Designing an antibody Fv against a mycobacterial cupin domain

The target is a cupin domain-containing protein from Mycobacteriaceae, and the sequence shown may be just one domain of it. The site combines a helical stretch rich in aspartates with neighbouring strands and loops.

Target sequence: MKDTIARTLHLATDDLPWVTTSPGFEMRVLHSRPEEGFTVSQIRAQPGVVHGWHRHSAPVFGYTTAGAWGHDENYEYRPGSYIFETPGVVHRFLNGPEVTEATFISYSDAEFINLETNEVTSRLTQAAMLDVYLCGCDDLGVPRPPVLT

Starting heavy and light variable domains: VH: DVQLQESGPSLVKPSQTLSLTCSVTGDSITNLQWSWIRKFPGNRLEYMGFVDYDGDATYNPSLKSRISITRDTSKNQYYLDLNSVTTEDTATYYCANRNGNYWGQGTLVTVSA VL: DIVLTQSPATLSVTPGNSVSLSCRASQSVLEFVHWYQQKSHESPRLLIKYAWQLASGIPSRFSGSGSGTDFTLSINSVETEDFGMYFCQQRLELSYTFGGGTKLEIK

A model of the two together, with the target as the first chain:
């Protein structure tokens, strides 16, 4: 359990490396407080990257800073796009022809769905996402990355 | 080069506390997260828990009532305490970083009356 | 608890041949599987991270694949130093669980 005293916390995101989590998809974790129920992360996706069907049981907030991506082949989320994913929406991530960067604030785990059976096949917890990031940082030689926790 | 070395008793009596030390050289213990893992006779591995960058520990739920993982940054060491042991706790105990790329050589602890 | 089932329990191979070791999870663990090698009287050695990423210093004859419930460790052209135990570990949920192991032995 992390002890938090009331104050402003600051992170210069250039101090955080990008960690590859699947081919063509990088992420970094800015802030992770699973016991308070949220994680702030950023993604960087190479052209054409797709992430599978998933949902969240709580809101997800997103903001796009580069590229174009969407939940379908229209790639409608562009720099300046703010998105709010309502709880329970099943969708996937599709990247367009450019490198995309976006920031997400998640309030729950991601549940991955097999559309043929309509069953949850796995759950990506906020703790697991942070662990993957920290493992990647260690592999890159970045000890004690400055993730807010 | 990070190196880890377990130390502690090789024999513990039932109902006592098993206490082990992991000594870390080659880096500050505050730079990584540190785990204890054990291997039972018959080659079954069990992840016991870890201590994070700030010294906060997370434990395997099956052990939570009897396990403690702590550290001492001034000695560059971290520790395992396992209370109320039984013969079923006989195993080789390893320290490792959480990522699993640095391991100690392991220490066999036998729990026997 | 997520159970990992490794098969076969023992795999006999002539050096120079290629092999694949299987790890099946009781529920999807996405790509969150590590593979370890453990030779007699040695500590575990990390081979593969997150299903497919080769760990630092590991020879390229080792590779990993899979996602969801089915994972494979492949060794292309087995060498004599590769004989020993191989374990998969899921890292999606704490507690991280290990498979029961596959013993790779000389045929």
């Amino acid at each position: 359990m992390k002890d938090t005293i009331a104050r402003t916390l600051h992170l210069a995101t250039d101090d955080l490396p990008w960690v590859t989590t699947s081919p063509g998809f990088e992420m970094r974790v800015l802030h992770s407080r699973p016991e308070e129920g949220f994680t702030v992360s950023q993604i960087r996706a190479q052209p054409g990257v797709v992430h599978g069907w998933h949902r969240h049981s709580a809101p997800v907030f997103g903001y796009t800073t580069a590229g174009a991506w969407g939940h379908d082949e229209n790639y409608e989320y562009r720099p300046g796009s703010y998105i709010f994913e309502t709880p329970g929406v099943v969708h996937r991530f599709l990247n367009g022809p450019e490198v995309t960067e976006a920031t997400f604030i998640s309030y729950s785990d991601a549940e991955f769905i097999n559309l043929e059976t309509n069953e949850v096949t796995s759950r990506l917890t906020q703790a697991a996402m942070l662990d993957v990031y920290l493992c990647g940082c260690d592999d890159l030689g970045v000890p004690r990355p400055p993730v807010l926790t | 080069d990070v190196q880890l070395q377990e130390s502690g008793p090789s024999l513990v009596k039932p109902s006592q506390t098993l206490s082990l030390t992991c000594s870390v050289t080659g880096d500050s213990i505050t730079n990584l997260q540190w785990s204890w893992i054990r291997k039972f006779p018959g080659n079954r591995l069990e992840y016991m828990g870890f201590v994070d960058y700030d010294g906060d520990a997370t434990y395997n739920p099956s052990l939570k009532s009897r396990i403690s993982i702590t550290r001492d940054t001034s000695k560059n060491q971290y520790y395992l305490d396992l209370n109320s042991v039984t013969t079923e706790d006989t195993a080789t105990y390893y320290c490792a970083n959480r990522n699993g790329n640095y391991w100690g050589q392991g220490t066999l602890v036998t729990v026997s009356a | 608890d997520i159970v990992l089932t490794q098969s076969p329990a023992t795999l006999s191979v002539t050096p120079g041949n290629s092999v694949s070791l299987s790890c099946r999870a009781s529920q999807s663990v996405l790509e969150f599987v590590h593979w370890y090698q453990q030779k007699s009287h040695e500590s575990p050695r990390l081979l593969i991270k997150y299903a497919w990423q080769l760990a630092s210093g590991i020879p390229s004859r080792f590779s990993g694949s899979g996602s969801g419930t089915d994972f494979t460790l492949s060794i292309n052209s087995v060498e004599t130093e590769d004989f020993g135990m191989y374990f998969c570990q899921q890292r999606l949920e704490l507690s991280y669980t290990f498979g029961g192991g596959t013993k790779l032995e000389i045929k």

All structures and binding outcomes here come from computer prediction, not measurement. Numbering runs sequentially along each chain, without an antibody numbering scheme. Residues marked heavy or light belong to the antibody.

At the outset, the heavy chain faces target Asp131, Leu134, Cys135 and Asp138 on the helical stretch, and the loop at Pro143 and Arg144. The light chain reaches the same helix and target residues 20 to 23, 112 and 121 to 124. Each design is compared with the reference, the best design so far, initially the starting Fv.

Design 1. Gain, loss or no change in predicted binding from heavy Gln33Glu?

Result: A large loss. The glutamine only grazes target Leu134, yet with glutamate the model cannot place the antibody reliably. There are no trustworthy new contacts to read, but a negative charge near the target's aspartates is a plausible cause.

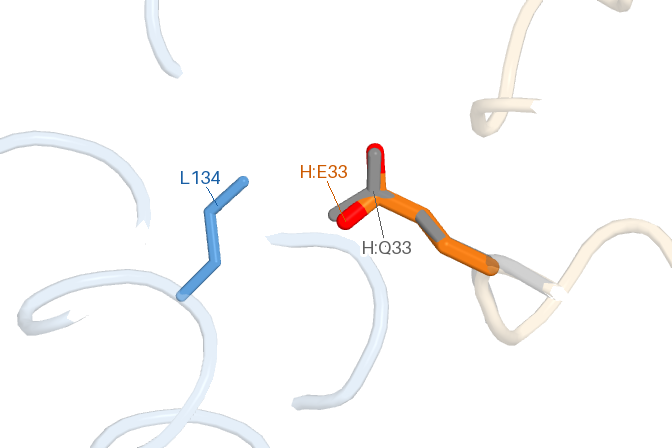
Heavy Gln33Glu beside target Leu134, with the old side chain gray, the new one orange and target residues blue, as in every close-up. Dashes in these pictures mark polar contacts in a single prediction; a bond that most other predictions lack is treated as absent in the text.

Design 2. Is the variant with light His34Tyr and light Leu92His worth synthesizing for tighter binding?

Result: Probably not; predicted binding looks unchanged. In CDR-L1, light His34 has no consistent partner, and tyrosine only brushes target Cys135. In CDR-L3, light His92 replaces faint contacts with target Arg123, Leu124 and Ala128 with a hydrogen bond to the Arg123 backbone. Further contacts appear elsewhere, but additional contacts need not improve a design.

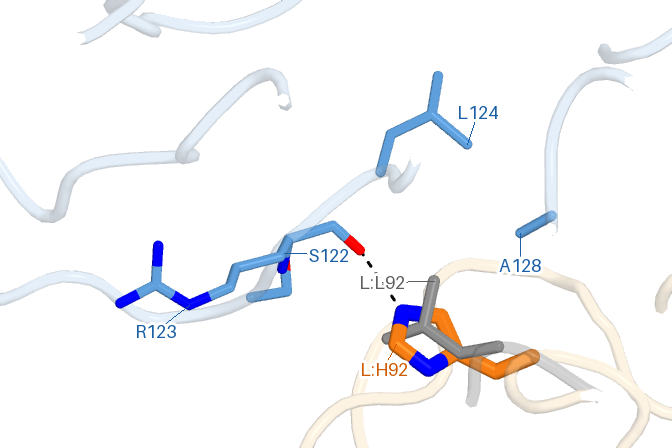
Light Leu92His with target Ser122, Arg123, Leu124 and Ala128.

Design 3. Which direction does predicted affinity move with heavy Leu32Arg and heavy Asn101Arg?

Result: Upward. In CDR-H1, heavy Leu32 rests against target Asp138 without complementing its charge. Arginine keeps that contact, adds a salt bridge and reaches target Pro143. In CDR-H3, heavy Arg101 lies loosely by target Asp138 and Asp139, where asparagine skims only Asp138. Heavy Thr30 and Tyr53 also gain hydrogen bonds to the target loop. Positive charge probably suits this acidic patch, though the two contributions cannot be separated. Both replacements enter the reference.

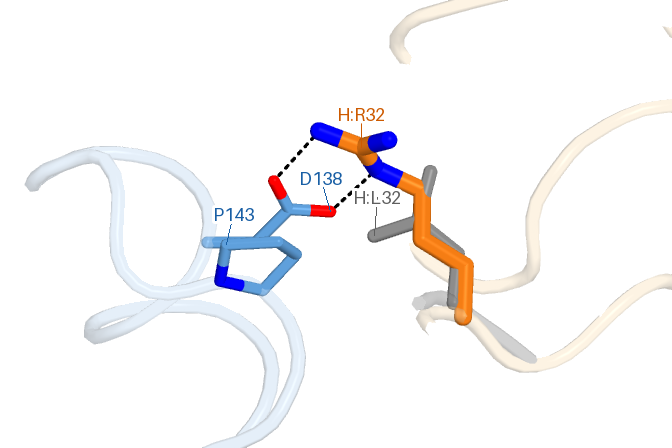
Heavy Leu32Arg with target Asp138 and Pro143.

Design 4. Does heavy Tyr53Trp bring a predicted gain, a loss or no change?

Result: A loss. Both rings lie against target Leu134 and Arg144, but tryptophan gives up the tyrosine's hydrogen bond to the target Pro143 backbone. That bond may be only part of the story, since the larger ring could also fit this CDR-H2 position less well.

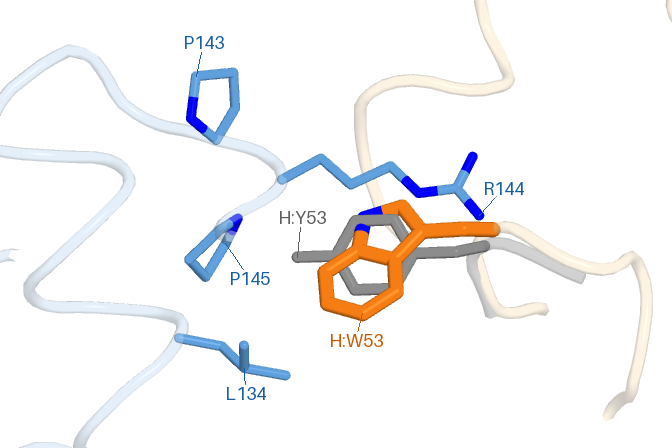
Heavy Tyr53Trp with target Leu134, Pro143, Arg144 and Pro145.

Design 5. For tighter binding, is it worth making light Tyr50Asp together with light Leu92Glu?

Result: No, it is predicted to bind far worse. In CDR-L2, light Tyr50 covers target Val132, whereas aspartate merely grazes target Thr20. Light Glu92 stays as loosely engaged as the leucine. Heavy Asn99 loses a hydrogen bond to target Asp138, and light Arg91 loses a salt bridge to target Asp131. Adding two acids near an acidic helix may be responsible, but neither can be blamed individually.

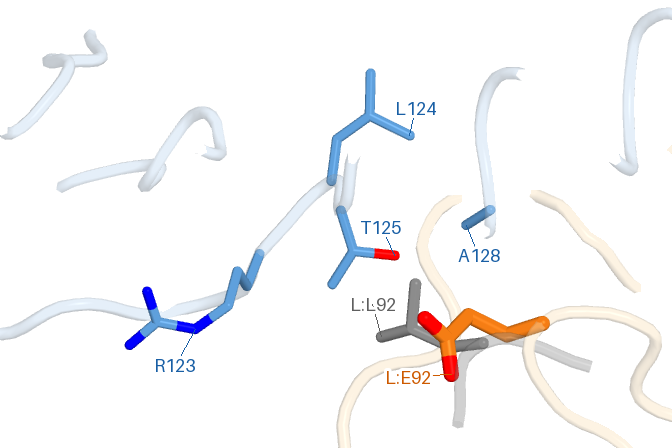
Light Leu92Glu with target Arg123, Leu124, Thr125 and Ala128.

Design 6. Which way does computed affinity go with heavy Asp54Glu?

Result: Nowhere; it stays about level. Either acid forms a salt bridge with target Arg144. This CDR-H2 position faces a positive charge and seems to accommodate the longer side chain.

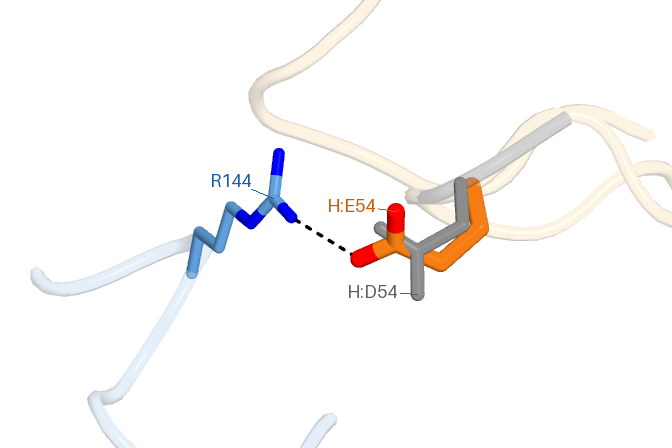
Heavy Asp54Glu with target Arg144.

Design 7. Gain, loss or no change in modelled binding from light Lys49Tyr?

Result: No appreciable change. This framework lysine forms a salt bridge with target Asp139. Tyrosine hydrogen-bonds to the same aspartate and leans against target Cys135, while light Tyr50 and Ser56 gain hydrogen bonds. The new interactions may simply offset the lost charge pair, and lysine stays.

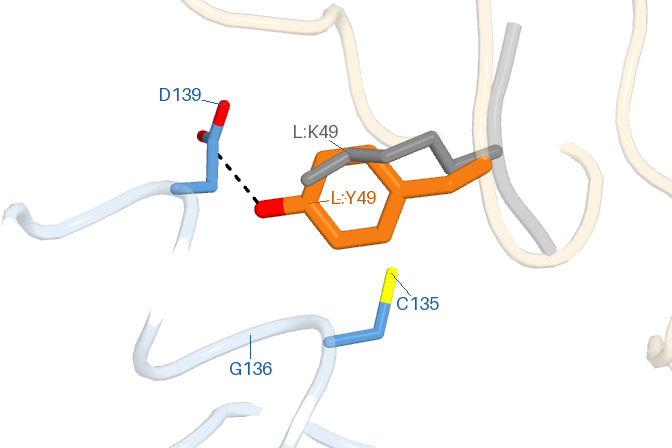
Light Lys49Tyr with target Cys135, Gly136 and Asp139.

Design 8. Is the heavy Gln33Arg variant worth synthesizing if the goal is tighter binding?

Result: Yes, it is predicted to bind better. Where glutamine hardly reaches target Leu134, arginine lies along it, forms a salt bridge with target Asp131 and hydrogen-bonds to that residue's backbone. The gain comes even though light Arg91 loses its own bridge to Asp131 and light Leu30 leaves target Leu124. Together with Design 1, this suggests that the position favors positive charge. Heavy Arg33 joins the reference.

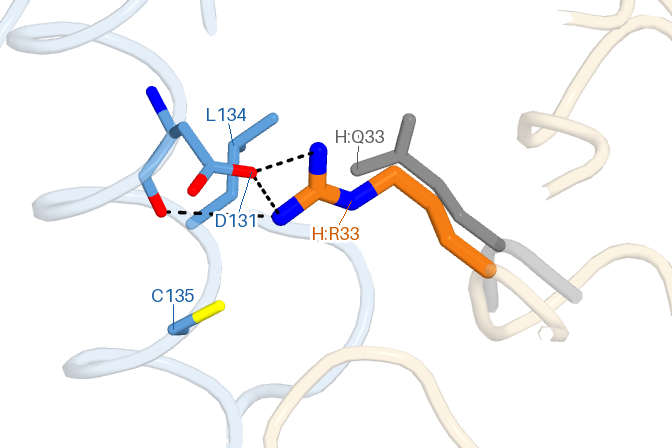
Heavy Gln33Arg with target Asp131, Leu134 and Cys135.

Design 9. In which direction do light Ser28Gly and light Trp52Phe move the predicted affinity?

Result: Upward. Light Ser28 sits against target Thr121, while glycine forms a backbone-to-backbone hydrogen bond with it. Light Phe52 covers target Thr20, Ser22 and Pro23 just as tryptophan does, and light Leu30 regains target Leu124. Glycine's flexibility may let CDR-L1 settle against the strand, although the smaller ring could matter too. Both replacements are carried into the reference.

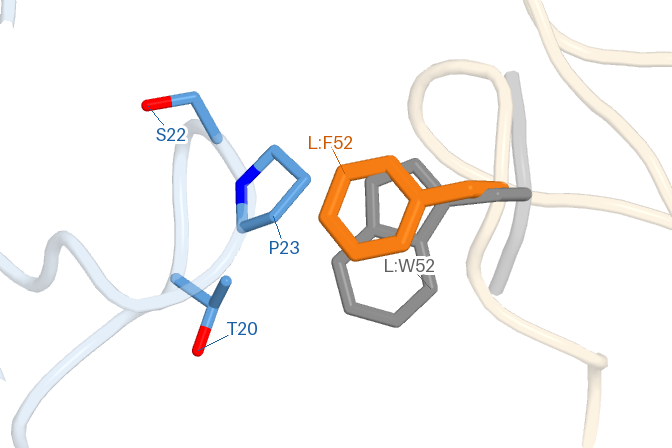
Light Trp52Phe with target Thr20, Ser22 and Pro23.

Design 10. Gain, loss or no change in predicted binding from heavy Arg98Tyr with light Gly28Leu?

Result: A large loss. In CDR-H3, heavy Tyr98 hydrogen-bonds to target Asp131 and touches Cys135, but cannot reproduce the arginine's salt bridge. Light Leu28 contacts target Thr121 and Ser122 without the glycine's backbone bond. Heavy Arg33 and Tyr53 also lose their bonds to the target backbone. Either replacement, or both, could account for the drop.

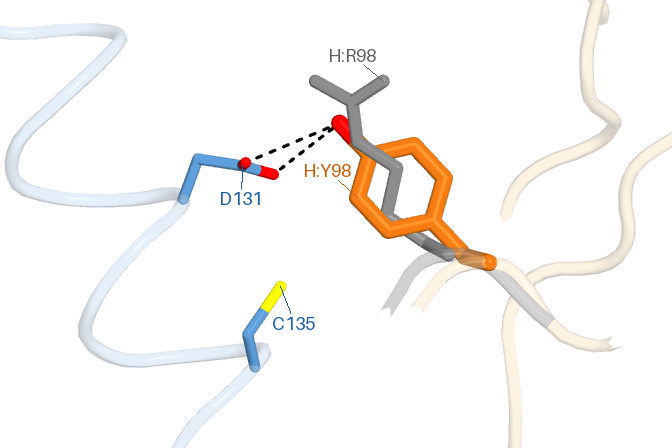
Heavy Arg98Tyr with target Asp131 and Cys135.

Design 11. Would heavy Tyr53Leu with light Tyr50Glu be worth making for tighter binding?

Result: Probably not; computed binding is about the same. Heavy Leu53 gives up target Leu134 and the Pro143 hydrogen bond, but stays against target Arg144 and bonds to it through its own backbone. Light Glu50 keeps only a faint touch on target Val132. The missing Pro143 bond is therefore unlikely to explain Design 4 by itself, and an acid at light position 50 is not always costly.

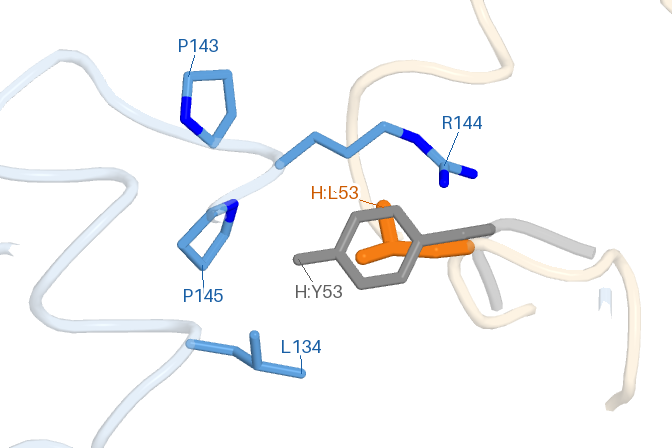
Heavy Tyr53Leu with target Leu134, Pro143, Arg144 and Pro145.

Design 12. Where does predicted affinity move with heavy Asn31Ala and heavy Asn97Ile?

Result: It stays roughly put. Heavy Asn31 skims target Pro143 and Arg144, while alanine allows a backbone-to-backbone hydrogen bond with Arg144. Nonpolar heavy Ile97 cannot keep the asparagine's hydrogen bond to target Asp138, and heavy Arg32 and Tyr53 also lose some contact. The gains and losses may cancel.

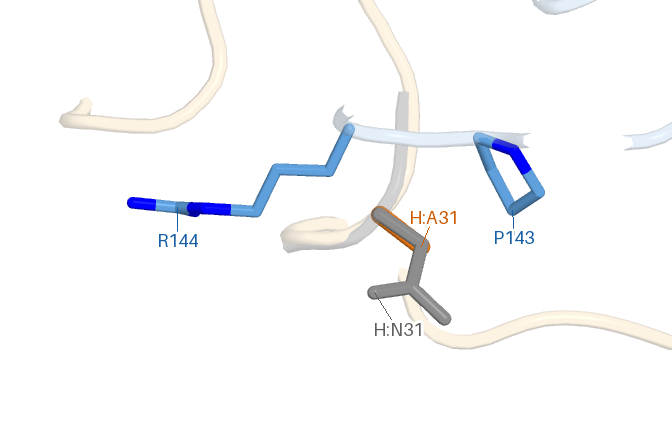
Heavy Asn31Ala with target Pro143 and Arg144.

Design 13. Is light Leu94Phe a predicted gain, a loss or no change?

Result: A loss. The CDR-L3 leucine nestles against target Ala127 and Asp131, but phenylalanine finds no lasting contact. Light Tyr96 loses its hydrogen bond to target Asp131, and heavy Arg33 loses its bond to that residue's backbone. The rigid ring probably fits poorly and unsettles its neighbours.

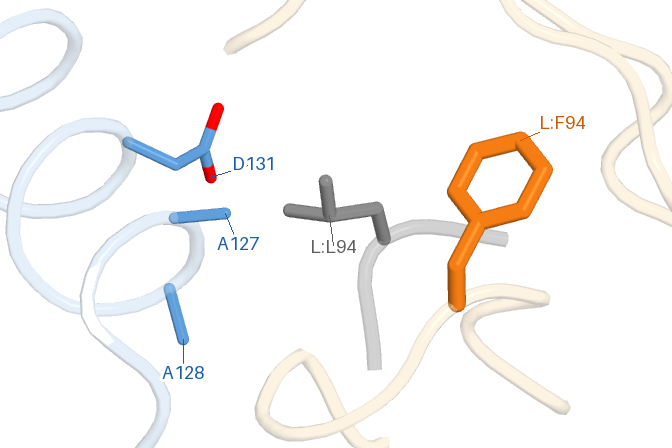
Light Leu94Phe with target Ala127, Ala128 and Asp131.

Design 14. Does the heavy Asn99Thr variant merit synthesis for tighter binding?

Result: Probably not; predicted binding hardly moves. Threonine preserves the contacts with target Cys135 and Asp138 but drops the hydrogen bond to Asp139, and heavy Asn97 loses its bond to Asp138. These bonds seem to add little, perhaps because water can satisfy the same groups.

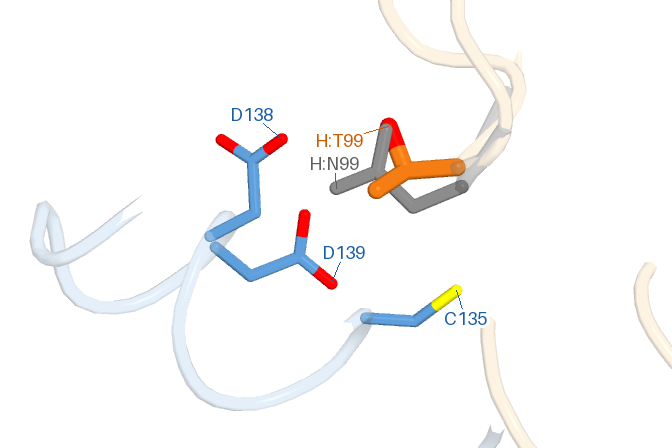
Heavy Asn99Thr with target Cys135, Asp138 and Asp139.

Design 15. Which direction does modelled affinity take with heavy Thr30Trp and light Leu30Arg?

Result: Neither; it stays about level. Heavy Trp30 keeps the backbone hydrogen bond to target Arg144 and adds contact with it, but heavy Asp54 loses its salt bridge there. Light Arg30 retains target Phe112 and Leu124, probably through its long aliphatic stem, and lets go of Ser122. This arginine forms no salt bridge.

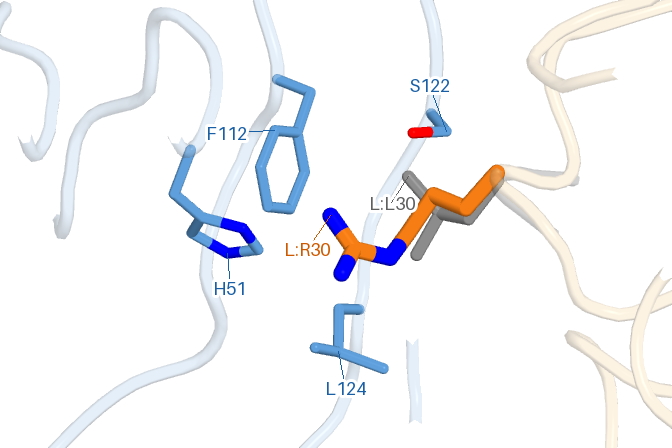
Light Leu30Arg with target His51, Phe112, Ser122 and Leu124.

Design 16. Gain, loss or no change in computed binding from heavy Asn31Ile?

Result: Essentially no change. Isoleucine sits more firmly on target Pro143 than asparagine does, while heavy Asn99 slips away from target Asp138. Along with Design 12, this suggests a tolerant position.

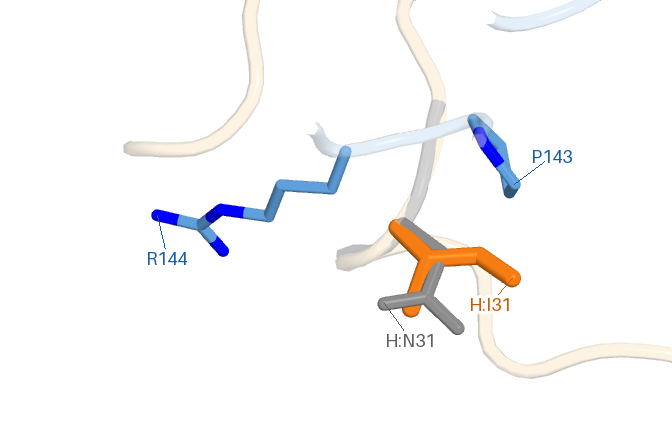
Heavy Asn31Ile with target Pro143 and Arg144.

Design 17. Is the variant with light Leu30Phe and light Leu92Ser worth synthesizing for tighter binding?

Result: Probably not; the prediction is about the same. Light Phe30 keeps the leucine's contacts with target Phe112, Ser122 and Leu124 and adds Arg123. The small light Ser92 gives up target Leu124 and only brushes Ala128, so one position may gain what the other loses.

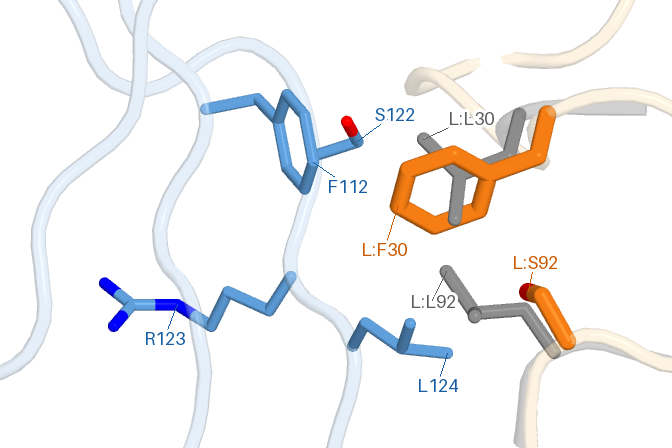
Light Leu30Phe and light Leu92Ser with target Phe112, Ser122, Arg123 and Leu124.

The best overall is Design 9, carrying heavy Leu32Arg, Gln33Arg and Asn101Arg with light Ser28Gly and Trp52Phe. It is predicted to bind far better than the starting Fv, and its interface is modelled with confidence.

Final sequences: VH: DVQLQESGPSLVKPSQTLSLTCSVTGDSITNRRWSWIRKFPGNRLEYMGFVDYDGDATYNPSLKSRISITRDTSKNQYYLDLNSVTTEDTATYYCANRNGRYWGQGTLVTVSA VL: DIVLTQSPATLSVTPGNSVSLSCRASQGVLEFVHWYQQKSHESPRLLIKYAFQLASGIPSRFSGSGSGTDFTLSINSVETEDFGMYFCQQRLELSYTFGGGTKLEIK

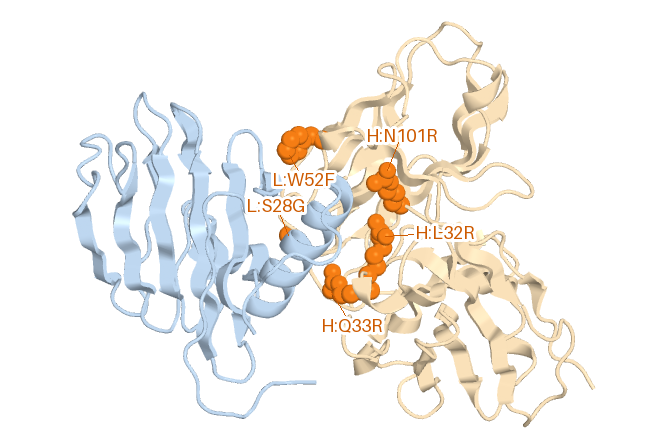
The final complex, with the target pale blue, the antibody pale orange and side chains that differ from the start as orange spheres.

Above all, the predictions favor positive charge facing the target's acidic helix. Heavy Arg33 and Arg98 pair with target Asp131, supported by a hydrogen bond from light Tyr96, and heavy Arg32 pairs with target Asp138, with heavy Arg101 nearby. Target Asp139 accepts lysine or tyrosine at light position 49, while target Arg144 pairs with either acid at heavy position 54.

Around these charges, the predictions favor a close fit over extra bulk: tyrosine at heavy 53, leucine at light 94, and glycine at light 28 combined with phenylalanine at light 52. Light position 30 covers target Phe112 and Leu124 with any of several sizeable side chains, and heavy positions 31 and 99 tolerate the changes tried. The choices to avoid on these predictions are glutamate at heavy 33, larger rings at heavy 53 or light 94, acids at light 50 and 92 together, and the pairing of heavy Tyr98 with light Leu28.